User: The target is an SH3b domain-containing protein from Gammaproteobacteria.

Target sequence: MMVKLKYMKTLLSIALFCSVAPLLHAEDCVKLEEKAEQKEVQIIPRWGMKVIAPTRVYFHSAPSNACKIRDLFMIKTDHITAYSTYDDGQEQWVSIMYFSKRLGDTVQGWSKLKDFEYTGTMSGL

Starting nanobody: QLQLVESGGGLVQAGGSMRLSCAASRNVYTLNVGWHRQAPGKQRELVAKIFGDIIYYADSVKGRFTISRDNTKNTVYLQMNSLKVEDTAVYYCAARIRPPRETYWGQGTQVTVSS

Reply: Every structure here is predicted, and every binding outcome is inferred from those models rather than measured.

User: What does Y56R do in the binder's CDR2?

Reply: Y56R is expected to reduce affinity sharply. Both side chains lie against the target's helical E27 and V30, but arginine forms no salt bridge, and binder N27 loses its hydrogen bonds. The site may prefer an aromatic ring to a flexible, charged chain.

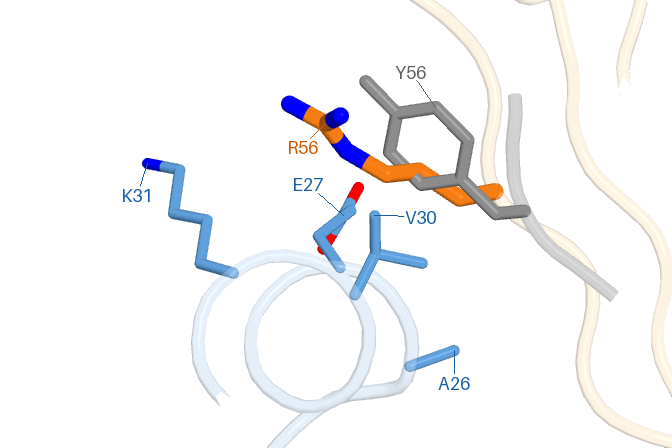
Y56R beside target E27 and V30, with the old side chain gray, the new one orange and target residues blue. In every panel, a dashed line is a polar contact in that particular model; the text follows the consensus of the predictions, so the two can differ.

User: And T30H, in CDR1?

Reply: T30H is computed to be neutral. Histidine keeps threonine's hydrogen bond to the target's T106 backbone and adds contacts with L72 and D105. It hydrogen-bonds to D105 while binder N27 stops doing so, perhaps an even trade.

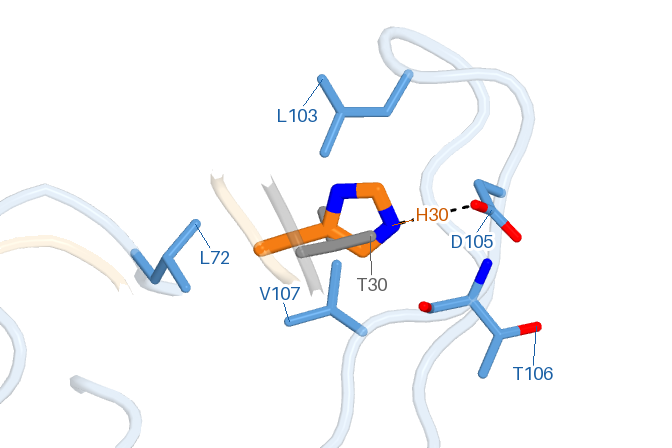
T30H with target L72, D105 and T106.

User: How does F51Y fare in CDR2?

Reply: F51Y is expected to leave affinity about the same. The ring still rests on target S61 and I69, and the new hydroxyl bonds to the Q108 backbone without evident benefit.

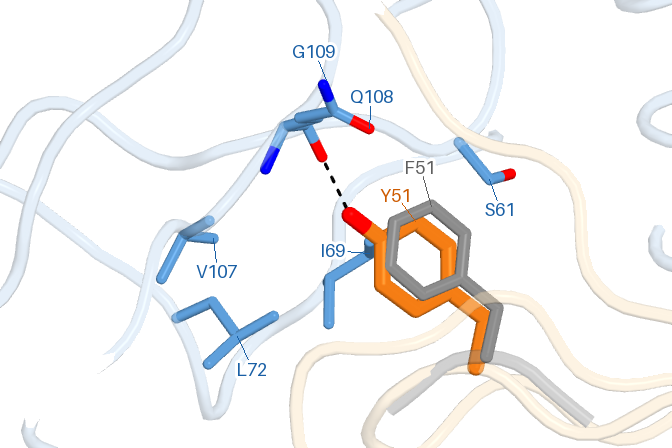
F51Y with target S61, I69 and Q108.

User: What about F51S together with D53E?

Reply: This mutant is computed to be strongly unfavorable. Serine hardly reaches target S61 and I69, while glutamate adds a salt bridge to target R70. Losing the ring plausibly outweighs that gain, though neither mutation is tested alone.

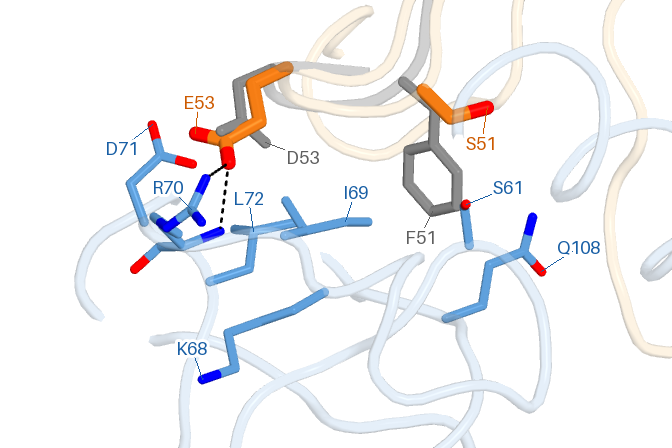
F51S and D53E near target S61, I69 and R70.

User: Does N27Q in CDR1 change anything?

Reply: Little change in affinity is expected from N27Q. The longer amide keeps the bond to the target's L103 backbone and still touches D105, although that hydrogen bond goes.

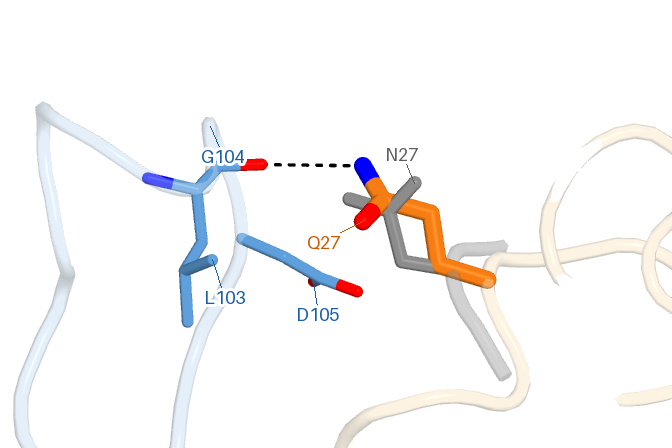
N27Q beside target L103 and D105.

User: What happens with I54T in CDR2?

Reply: I54T is expected to reduce affinity greatly. Both residues only graze the target loop around K68 and I69, so local contacts do not explain the size of the drop. Farther away, binder N27 loses its hydrogen bonds.

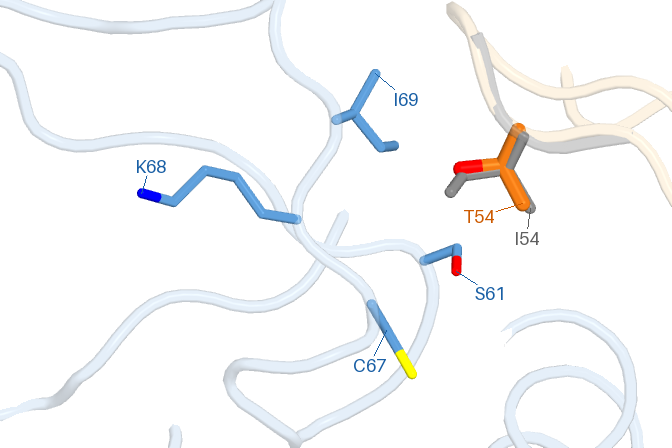
I54T near target S61, C67, K68 and I69.

User: And N32H, in CDR1?

Reply: N32H is computed to be highly unfavorable. Asparagine hydrogen-bonds to the target's helical E33. The bulkier histidine may not fit, but the mutant's modelled placement is too uncertain to tell.

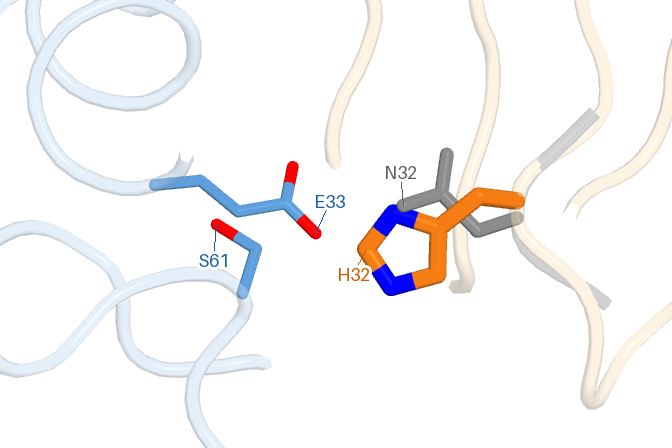
N32H with target E33 and S61.

User: What does T30V do?

Reply: T30V is expected to enhance affinity, and this mutant becomes the parent. Swapping a hydroxyl for a methyl gives up the bond to the target's T106 backbone, but valine nestles against D105 as well as V107. A compact, nonpolar group seems to suit this strand.

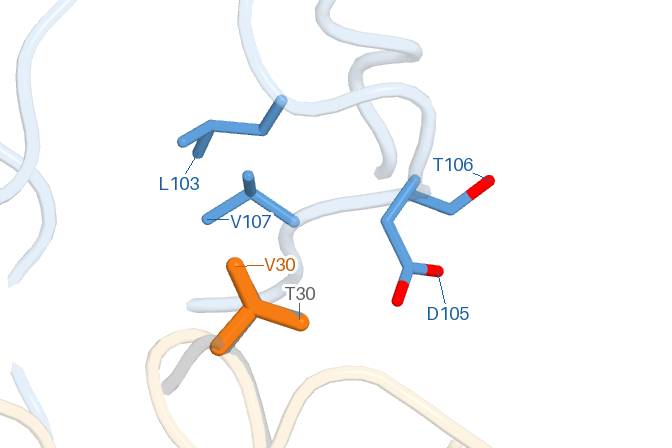
T30V against target D105, T106 and V107.

User: How about R101Y in CDR3?

Reply: R101Y is computed to make little difference. In this parent, arginine only brushes target E37, and tyrosine finds no lasting contact, so there is apparently little to lose.

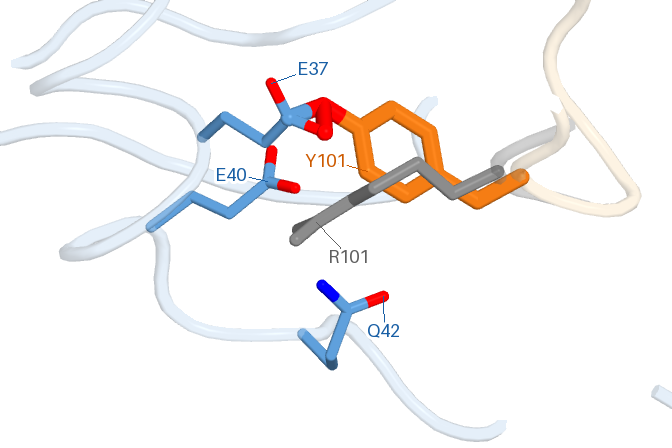
R101Y near target E37, E40 and Q42.

User: And Y56M?

Reply: Y56M is expected to reduce affinity. Methionine retains contact with target E27 and V30 and reaches A26, but binder K49 loses its salt bridge to target E33. The ring may help seat the binder along this helix.

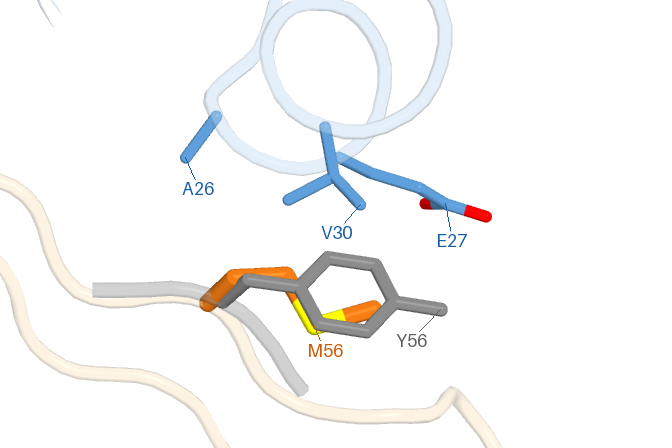
Y56M beside target A26, E27 and V30.

User: What comes of F51E?

Reply: F51E is computed to be very unfavorable. Glutamate still meets target S61 and I69, but replacing a ring with an unpaired charge beside isoleucine probably carries a desolvation cost.

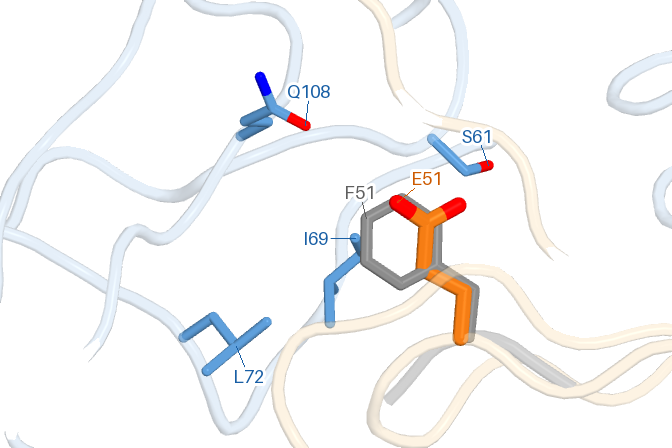
F51E with target S61, I69 and L72.

User: Suppose Y56L is combined with R101F?

Reply: Together they are expected to reduce affinity substantially. Leucine shifts from target V30 toward A26, and phenylalanine leans on target E37. Binder N32 and K49 both lose their bonds to target E33. Other mutants point to Y56L as the likelier cause, without isolating it.

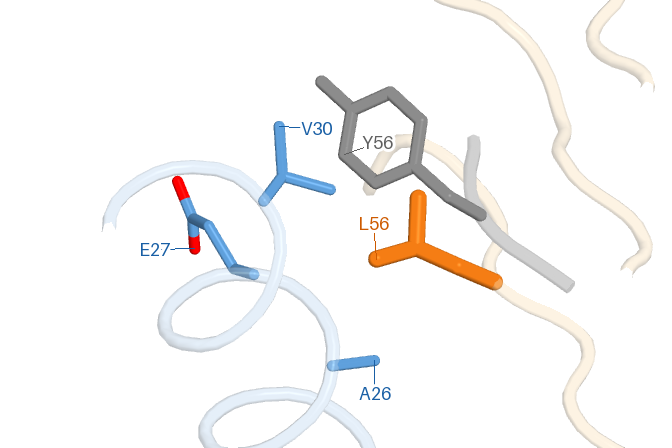
Y56L beside target A26, E27 and V30.

User: What about Y29I in CDR1 with R98T in CDR3?

Reply: The pair is computed to be favorable, and both join T30V in the parent. Isoleucine keeps tyrosine's contact with target L103 but leaves D71 and L72. Threonine keeps a backbone bond to target Q108 while giving up arginine's salt bridges to E37 and E40. Meanwhile, binder R101 pairs with E37, and binder I54 settles against target C67 and K68. These adjustments may compensate, but the contacts do not clearly explain the gain, and neither mutation can be credited alone.

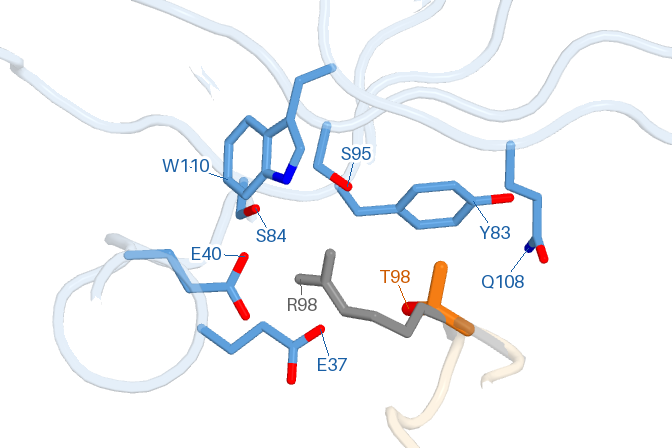
R98T with target E37, E40 and Q108.

User: How does Y56I fare?

Reply: Y56I is expected to reduce affinity markedly. The branched side chain touches target A26 instead of V30, and binder N32 and K49 again let go of target E33. Hydrophobicity alone appears unable to replace tyrosine.

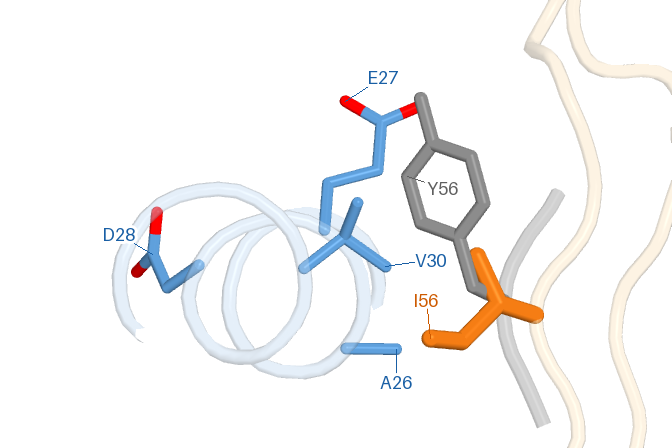
Y56I near target A26, E27 and V30.

User: And D53Y with R101H?

Reply: That combination is computed to be unfavorable. Tyrosine removes a like-charge pairing with target D71 and hydrogen-bonds to it, but loses aspartate's bond to the R70 backbone. Histidine hydrogen-bonds to target E40, where arginine forms salt bridges with both E37 and E40. Either loss could be responsible.

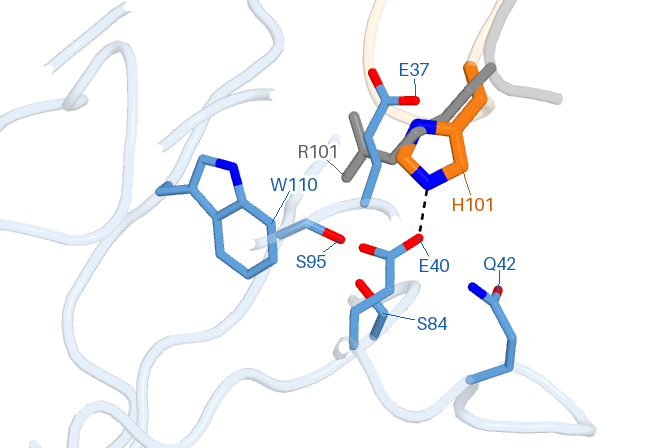
R101H with target E37, E40 and S95.

User: What does P100L do in CDR3?

Reply: P100L is expected to enhance affinity and is carried into the parent. Proline has no stable partner, whereas leucine reaches Y83 and M97 on the target's strands. Covering this hydrophobic patch is the likely benefit. Binder K62 also gains a salt bridge to target E27.

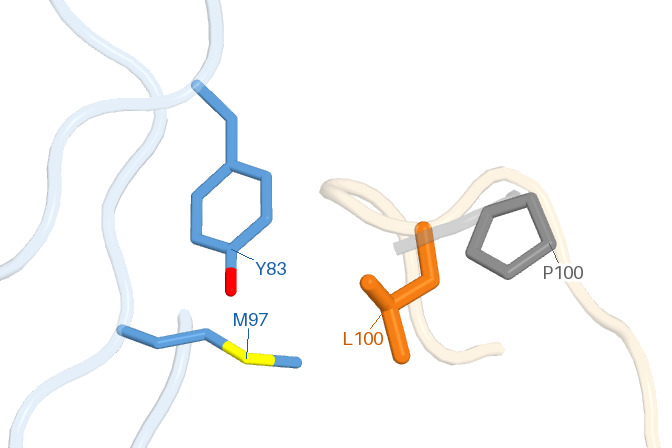
P100L against target Y83 and M97.

User: What about T98Y with R101L?

Reply: This mutant is computed to be strongly unfavorable. Tyrosine keeps the backbone bond to target Q108 and trades contact with E37 for a hydrogen bond to E40. Leucine loses arginine's hold on target E37, E40 and Q42. Removing the positive charge may matter more with binder R98 already gone, though the two mutations are not separated.

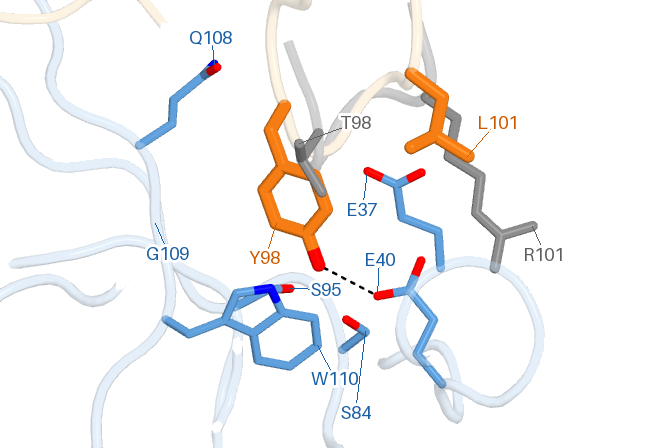
T98Y and R101L near target E37, E40 and Q108.

User: Which design ranks highest overall?

Reply: The one carrying Y29I, T30V, R98T and P100L. Its interface is modelled with confidence, and together these mutations are expected to enhance affinity greatly over the start.

Final sequence: QLQLVESGGGLVQAGGSMRLSCAASRNVIVLNVGWHRQAPGKQRELVAKIFGDIIYYADSVKGRFTISRDNTKNTVYLQMNSLKVEDTAVYYCAARITPLRETYWGQGTQVTVSS

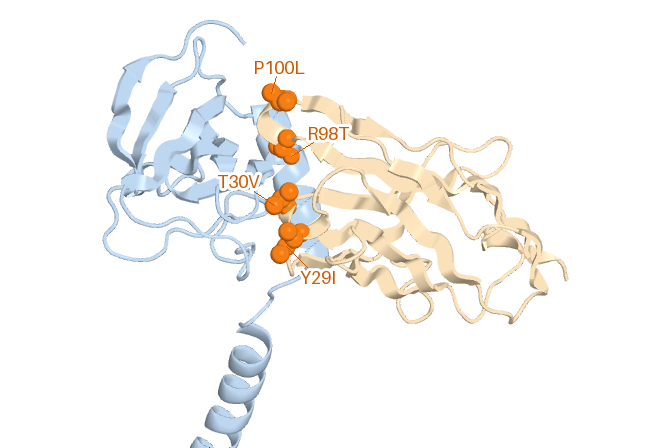
The final complex, with the target pale blue, the binder pale orange and side chains that differ from the start as orange spheres.

User: What does this target want from a binder?

Reply: The predictions favor aromatic rings in CDR2: phenylalanine or tyrosine at 51 against target S61 and I69, and tyrosine at 56 against target E27 and V30. They also favor nonpolar side chains at binder positions 30, 54 and 100, with valine by target V107, isoleucine by C67 and leucine, alongside binder P99, over Y83 and M97.

The target's acidic residues are best met by polar or positive partners: binder R26 and N27 for D105, N32 and K49 for E33, and R96 and R101 for E37 and E40.

The predictions argue against non-aromatic replacements at binder 51 or 56, threonine at 54 and histidine at 32. More tentatively, since the evidence comes from paired mutations, they favor keeping binder D53 beside target R70, and keeping binder R101 once position 98 is no longer arginine.